Target, a bacterial GIY-YIG nuclease family protein: MTTEKRKQLKDAYRDRHPEMGVLFFRCTPTSETFLMSATDIPAKFNHLRFQLADGLCPNKRLQELWKEYGEAAFETGTVKTLKYDDPNADHTEDLELLLELCLLDDPSSQRLWK

Starting minibinder: NEELFELLLEVILEIIEKKFVNPRIFRLVKALMRSNPKSEVRYEALAYILKSAFGLNYDAEELEKIFTSKGNPREALIILQEVVEALKQ

Here is the predicted structure of the unmutated complex.
């Protein structure tokens, strides 16, 4: 690996800003939508999908729907992003506020977590 | 002008507690009371509350300007008065 290539990899890592904000799982057959905030949306999706596949998702309703209809019946994505400068800062209160806004915008939605 | 922001939220909360309003608006107000004064999302939330609960149209950029330390206190007091007057709606 060249010195220039190594520098490019370091710069990409330092500039890593995973998408932060509110994600959704939507069961298309029932129109049930589950929202949660995440500091790293792609990583949270991977973690949740792993839990759902193993039957260990803490949200019992989401787990029931996943078992009944399967992954292919779900739509997933990002509802809204939180812009941030420092990924290591505490974003808990901003994410909570953003989640409450998203829940207001979709009265049919519910919290995935709690 | 964080003091005026806090006063406005206390007034809004009292109004909401006495009315049958959307429970999600109540939770949004509570979350907003804990929010960081430098949060951009704070002023989006306030704009939503003012429109949804009181029919008042302010955008987030306008509210941020009004309620920061460089904002004009008179403009913040106008918003407070509008909220109080909407109480009788």
């Amino acid at each position: 690996m060249t010195t220039e290539k190594r520098k490019q990899l370091k710069d990409a890592y330092r500039d890593r800003h995973p998408e932060m904000g509110v994600l959704f799982f939507r069961c298309t057959p029932t129109s049930e939508t589950f929202l949660m905030s995440a500091t790293d949306i792609p990583a949270k999706f991977n973690h949740l999908r792993f839990q759902l596949a193993d039957g260990l998702c803490p949200n019992k309703r989401l787990q029931e729907l996943w078992k009944e209809y399967g992954e292919a019946a779900f739509e997933t994505g990002t509802v809204k992003t939180l812009k941030y400068d420092d990924p290591n800062a505490d974003h808990t209160e901003d994410l909570e506020l953003l989640l409450e806004l998203c829940l207001l915008d979709d009265p049919s939605s519910q919290r995935l977590w709690k | 002008n964080e003091e005026l922001f806090e006063l406005l939220l206390e007034v809004i909360l009292e109004i909401i507690e006495k009315k049958f309003v959307n429970p999600r608006i109540f939770r949004l107000v509570k979350a907003l009371m804990r929010s960081n004064p430098k949060s951009e999302v704070r002023y989006e939330a306030l704009a939503y509350i003012l429109k949804s609960a009181f029919g008042l149209n302010y955008d987030a950029e306008e509210l941020e300007k009004i309620f920061t330390s460089k904002g004009n206190p008179r403009e913040a007091l106008i918003i407070l008065q509008e909220v109080v007057e909407a109480l009788k709606q």

All structures and binding outcomes described here were predicted by computation, and none was measured.

## Variant 1: A31G

Predicted affinity after A31G stood about level with that of the starting design, which remained the template. Binder A31, in helix 2, had packed against target L97, whereas glycine only grazed it. Binder R34 also lost its salt bridge to target E96, binder L28 its packing against target E100, and binder R24 its hydrogen bond to the backbone of target D106. The alanine methyl group thus appeared dispensable.

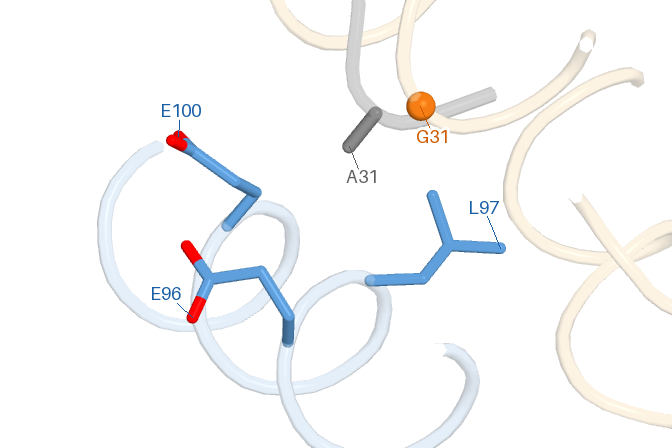
Binder mutation A31G is shown with the old side chain in gray, the new residue in orange, and target E96, L97 and E100 in blue. Throughout, dashed lines are the polar contacts of just the one model drawn; the discussion ignores those that don't recur across predictions.

## Variant 2: R24Q and N36K

With R24Q and N36K, the modelled complex stayed about as stable as before, and the template was kept. Binder R24, in helix 2, had hydrogen-bonded to the backbone of target L103, D106 and S109 and lain against L103, L104 and P107. The shorter glutamine retained only the contact with target L104. At binder loop position 36, previously without a steady contact, lysine just reached target E93. The arginine network seemed to matter less than its extent suggested, although compensation by the lysine could not be excluded.

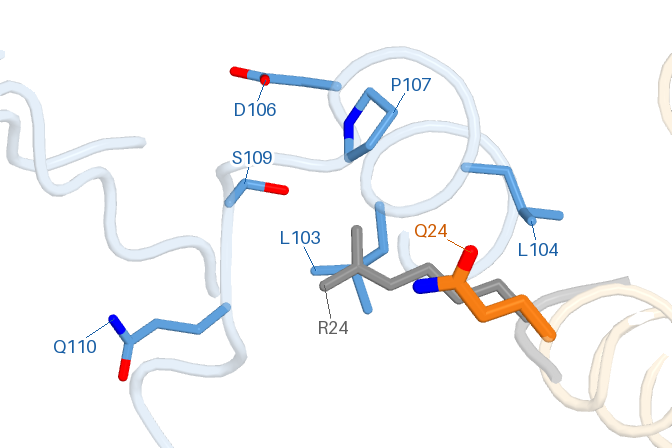
Binder mutation R24Q is shown beside target L103, L104, D106, P107 and S109.

## Variant 3: V41A

V41A was likely a major setback for predicted binding and was not retained. Binder V41, in helix 3, had rested against target L97 and L98, and with alanine there the binder could not be placed reliably on the target. Alanine lacks the branching methyl groups of valine, so the mutation probably removed hydrophobic packing on which the interface depended.

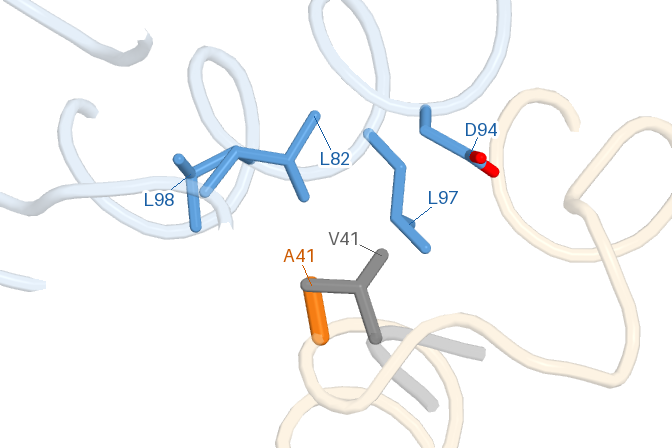
Binder mutation V41A is shown with target L82, D94, L97 and L98.

## Variant 4: R24Q and L77K

The variant carrying R24Q and L77K was predicted to bind about as tightly as the template, which was unchanged. Binder Q24 again kept only its packing against target L104, while position 77, in binder helix 5, had no consistent target contact as either leucine or lysine. Packing of binder L28 against target E100 and of binder A31 against target L97 also disappeared. This second neutral result for R24Q strengthened the inference that the hydrogen bonds of the arginine were not essential.

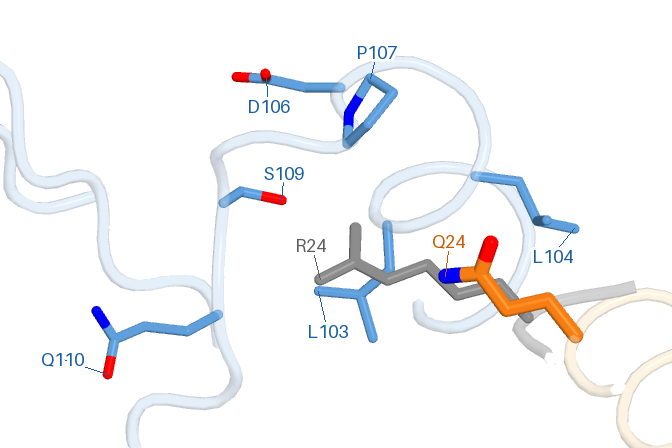
Binder mutation R24Q is shown against target L103, L104, D106, P107, S109 and Q110.

## Variant 5: L32M

According to the model, L32M likely had little effect on binding, and it was not carried forward. Both side chains at this position in binder helix 2 packed against target L97, although binder L28 lost its contact with target L104 in the variant. Methionine, being flexible, nonpolar and similar in size to leucine, presumably served the same purpose.

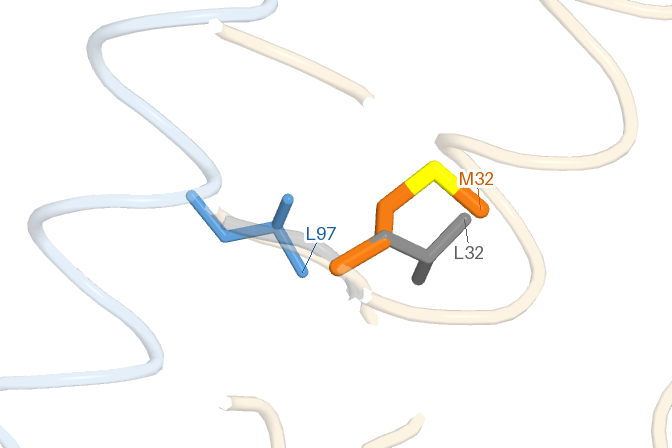
Binder mutation L32M is shown next to target L97.

## Variant 6: L28E and E44D

Computed affinity after L28E and E44D fell below that of the template, and both were dropped. Binder L28, in helix 2, had packed against target E100, L101 and L104, and binder E44, in helix 3, had formed a salt bridge with target K80. The variant had no well-defined binding mode. Glutamate at binder position 28 would put a negative charge beside leucines and another carboxylate, while the shorter aspartate might reach the lysine less easily. The two effects could not be separated.

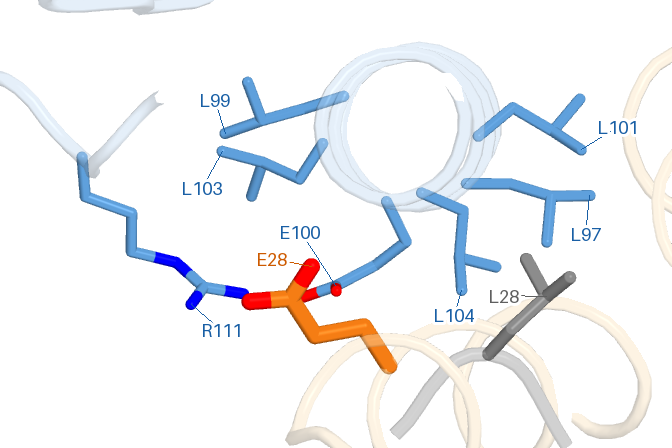
Binder mutation L28E is shown near target E100, L101 and L104, with the variant superimposed on the pose of the earlier design.

## Variant 7: S35H

Owing to S35H, the predicted complex weakened, so the template was retained. Binder S35, in the loop after helix 2, had made only marginal contact with target L97. The histidine variant yielded no dependable arrangement of the two proteins, leaving its contacts unknown. One possible explanation was that the imidazole ring needed more room than this site offered.

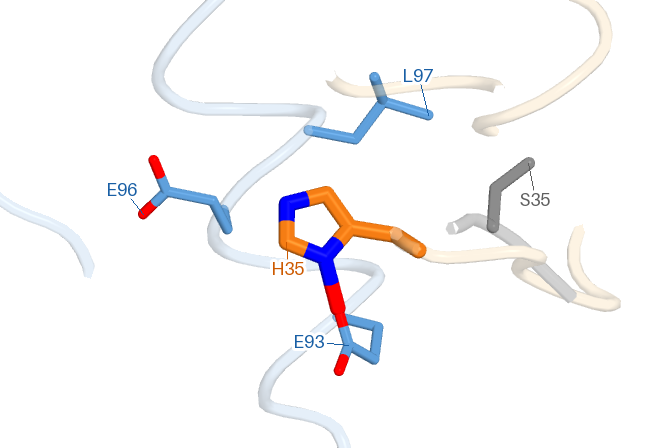
Binder mutation S35H is shown with target E93, E96 and L97.

## Variant 8: A31N and R42Y

The combination of A31N and R42Y was predicted to be a setback and was discarded. In the template, binder A31 sat against target L97, which binder R42 in helix 3 only brushed. The position of the variant on the target was uncertain. A larger, polar asparagine may have suited the leucine surface poorly, and tyrosine removed a positive charge near an acidic target helix, but neither mutation was tested alone.

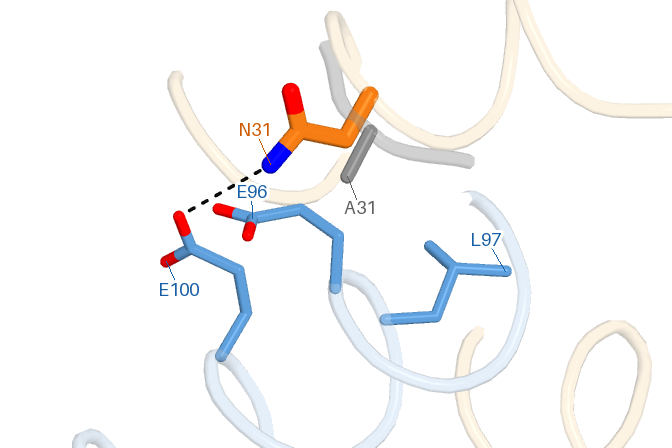
Binder mutation A31N is shown facing target E96, L97 and E100.

## Variant 9: R27H and A45F

The variant with R27H and A45F was predicted to bind far less tightly than the template and was not adopted. Binder R27, in helix 2, had formed a salt bridge with target E100 while lying near the like charge of target R111. Binder A45, in helix 3, had packed against target L97 and L101. No reliable complex emerged for the variant. Phenylalanine may have overfilled a space suited to alanine, though loss of the salt bridge could also have contributed.

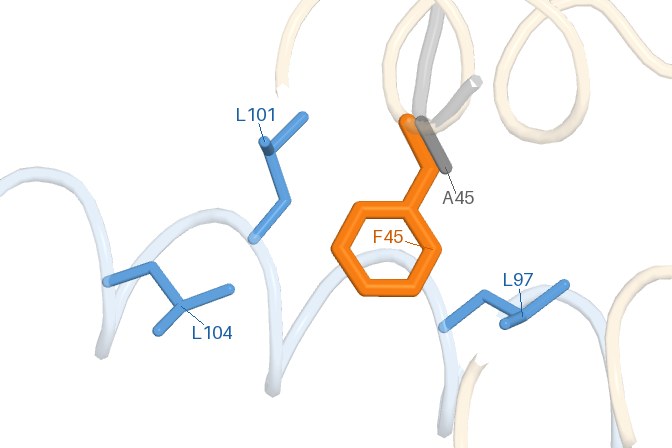
Binder mutation A45F is shown with target L97, L101 and L104.

## Variant 10: R24E and L28V

The model indicated that R24E and L28V together likely left binding about the same, and the template stayed in place. Binder E24 still packed against target L103 and L104, but it lacked the backbone hydrogen bonds of arginine and brought a negative charge close to target E100. Binder V28 contacted target E100 and L104 but not L101. Elsewhere, binder Y48 gained packing and a hydrogen bond with target D105, binder V41 reached target L82, and binder E44 lost its salt bridge to target K80. The neutral result may have concealed opposing effects of the two mutations.

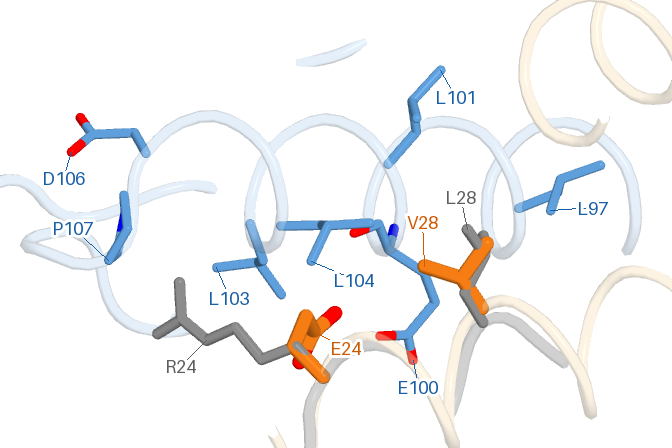
Binder mutations R24E and L28V are shown with target E100, L101, L103, L104, D106 and P107.

## Variant 11: I25F

Predicted affinity after I25F stood above that of the template, and this variant became the new template. Binder I25, in helix 2, had scarcely reached target L104, whereas phenylalanine packed against it. Binder Y48 also gained a hydrogen bond to target D105, while the salt bridge between binder E44 and target K80 was lost. The larger aromatic side chain probably helped by covering nonpolar surface that isoleucine had left open.

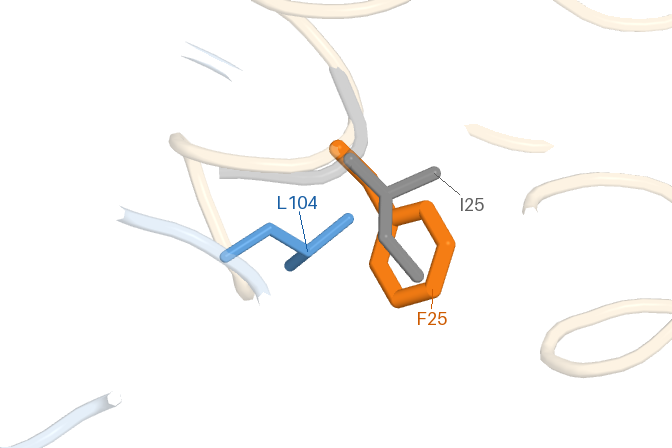
Binder mutation I25F is shown beside target L104.

## Variant 12: R34K and S35V

Owing to R34K and S35V, the modelled complex strengthened, and both joined I25F in the template. Binder K34, in helix 2, preserved the salt bridge to target E96 and added packing against target E93. In the adjoining loop, binder V35 packed against target E93 and L97, where serine had made only glancing contact with the leucine. Binder E44 regained its salt bridge to target K80 and contacted target L101, while binder V41 lost contact with target L98. A compact nonpolar side chain plausibly extended the interface where histidine had not fitted, but the gain could be assigned only to the pair.

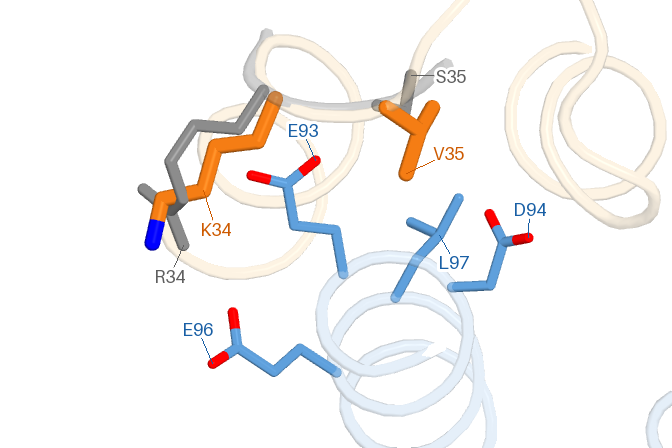
Binder mutations R34K and S35V are shown with target E93, D94, E96 and L97.

## Variant 13: A31H and E40K

A31H with E40K was likely a severe setback for computed binding, and neither was kept. Binder A31 had packed against target L97, and binder loop residue E40 had lightly touched target L82, K83 and D94. The variant could not be positioned with confidence. Histidine may have been too bulky at binder position 31, in line with the earlier asparagine variant, although repulsion between the new lysine and target K83 was also possible.

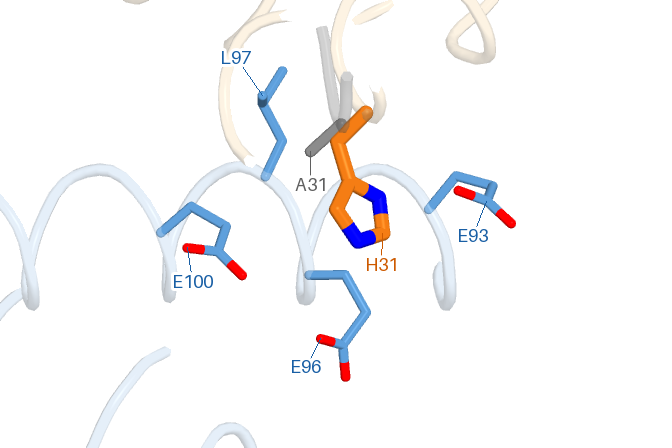
Binder mutation A31H is shown near target E93, E96, L97 and E100.

## Variant 14: A31I

The A31I variant was predicted to bind far less tightly than the template, so alanine was retained. Isoleucine touched more of the target, packing against E96 and E100 as well as L97, and binder V41 and A45 gained contacts with target L98 and L101, respectively. However, binder R24 lost its packing against target L103 and its hydrogen bond to the D106 backbone, and binder L28 lost contact with target E100.

Similar losses had been tolerated with A31G, so the contacts alone did not explain the size of the decline. Because this mutation was made alone, it gave the clearest indication that binder position 31 needed a small residue, perhaps to let helix 2 sit close to the target.

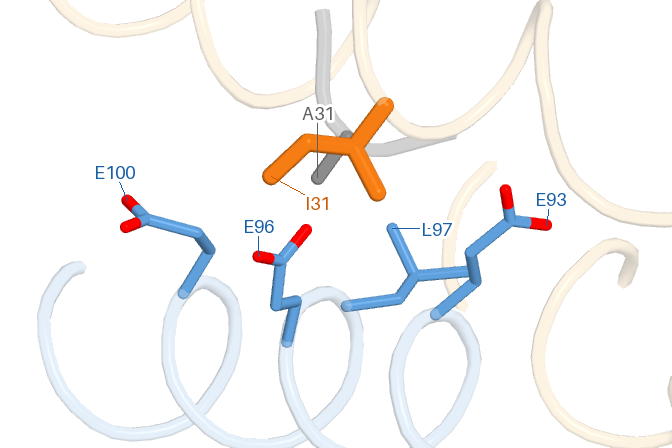
Binder mutation A31I is shown with target E93, E96, L97 and E100.

## Variant 15: V35L

By the model's account, V35L likely diminished binding greatly, and valine stayed in the template. Binder V35 had fitted against target E93 and L97, but the leucine variant had no trustworthy placement. Since both residues are nonpolar, the extra length or different branching of leucine was the probable cause. Together with S35H, this suggested that the site had room for serine or valine but little more.

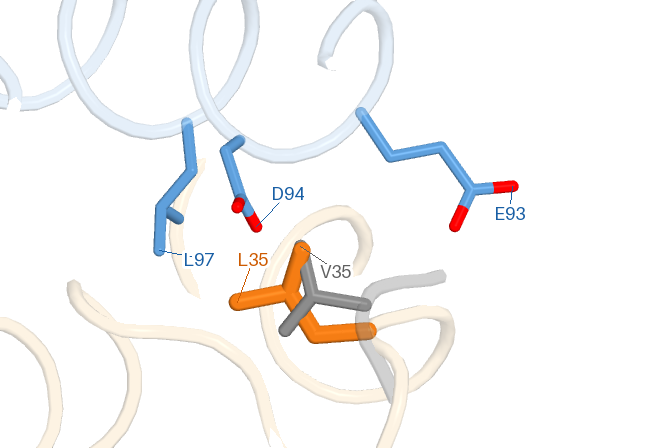
Binder mutation V35L is shown beside target E93, D94 and L97.

## Variant 16: L28V

Computed affinity after L28V rose above that of the template, and the mutation was carried forward. Binder V28 packed against target E100, L101 and L104, just as leucine had. Binder A45 gained contact with target L101, whereas binder R27 lost its salt bridge to target E100, and binder E44 lost its interactions with target K80 and L101.

The smaller side chain may have let the helices settle more favorably, although the contacts did not establish this. L28V had brought no net gain in variant 10, where it was paired with R24E on the starting design, so either the partner mutation or the different template could have accounted for the contrast.

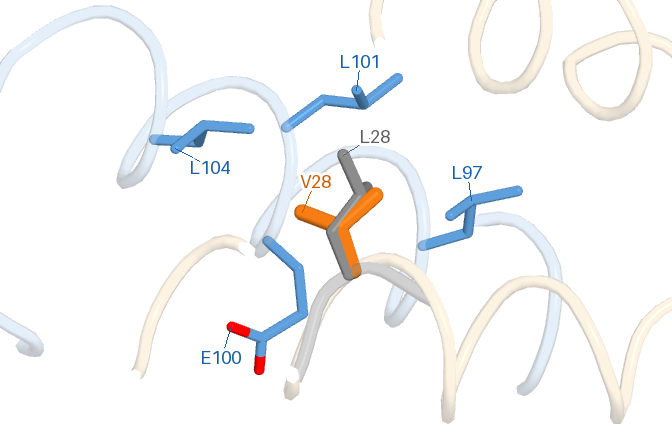
Binder mutation L28V is shown with target L97, E100, L101 and L104.

## Final design and interface preferences

Variant 16 was the best design overall, combining I25F, L28V, R34K and S35V. It was predicted to bind far better than the starting design, and its interface was modelled with confidence.

Final sequence: NEELFELLLEVILEIIEKKFVNPRFFRVVKALMKVNPKSEVRYEALAYILKSAFGLNYDAEELEKIFTSKGNPREALIILQEVVEALKQ

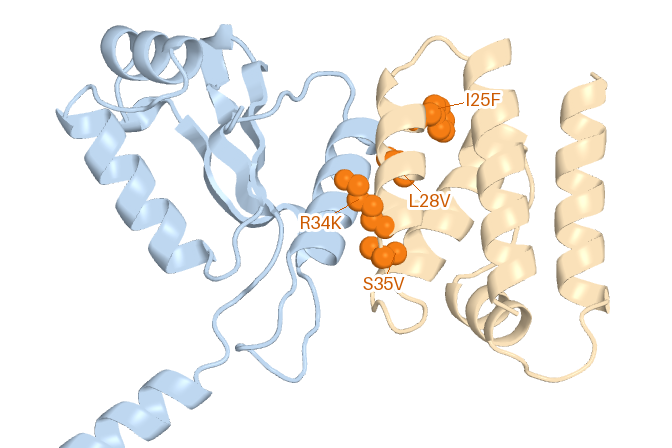
The whole final complex is shown with the target in pale blue, the binder in pale orange, and the side chains that differ from the start as orange spheres.

The predictions favored a closely fitted nonpolar surface, formed by binder helices 2 and 3, over target L97, L101 and L104. Binder A31, L32, V35, V41 and A45 surrounded target L97, while binder F25, V28 and Y48 covered L104, with V28, A45 and Y48 also meeting target L101. The preferred binder side chains were an aromatic ring at position 25, valine at 28, 35 and 41, and alanine or glycine at 31. Binder position 32 accepted leucine or methionine, and alanine remained the supported choice at 45.

Polar contacts bordered this surface, linking binder K34 to target E96, binder S39 to target D94, and binder Y48 to target D105, though their individual contributions were not isolated. The hydrogen bonds from binder R24 to the target backbone and the salt bridges of binder R27 and E44 appeared dispensable.

The predictions argued most directly against bulk at binder position 31, side chains larger than valine at 35, and truncation at 41. A negative charge at binder position 28 and a large ring at 45 also appeared unfavorable, but only in paired mutations. Overall, the models favored matching nonpolar side chains to the available space over simply adding contacts.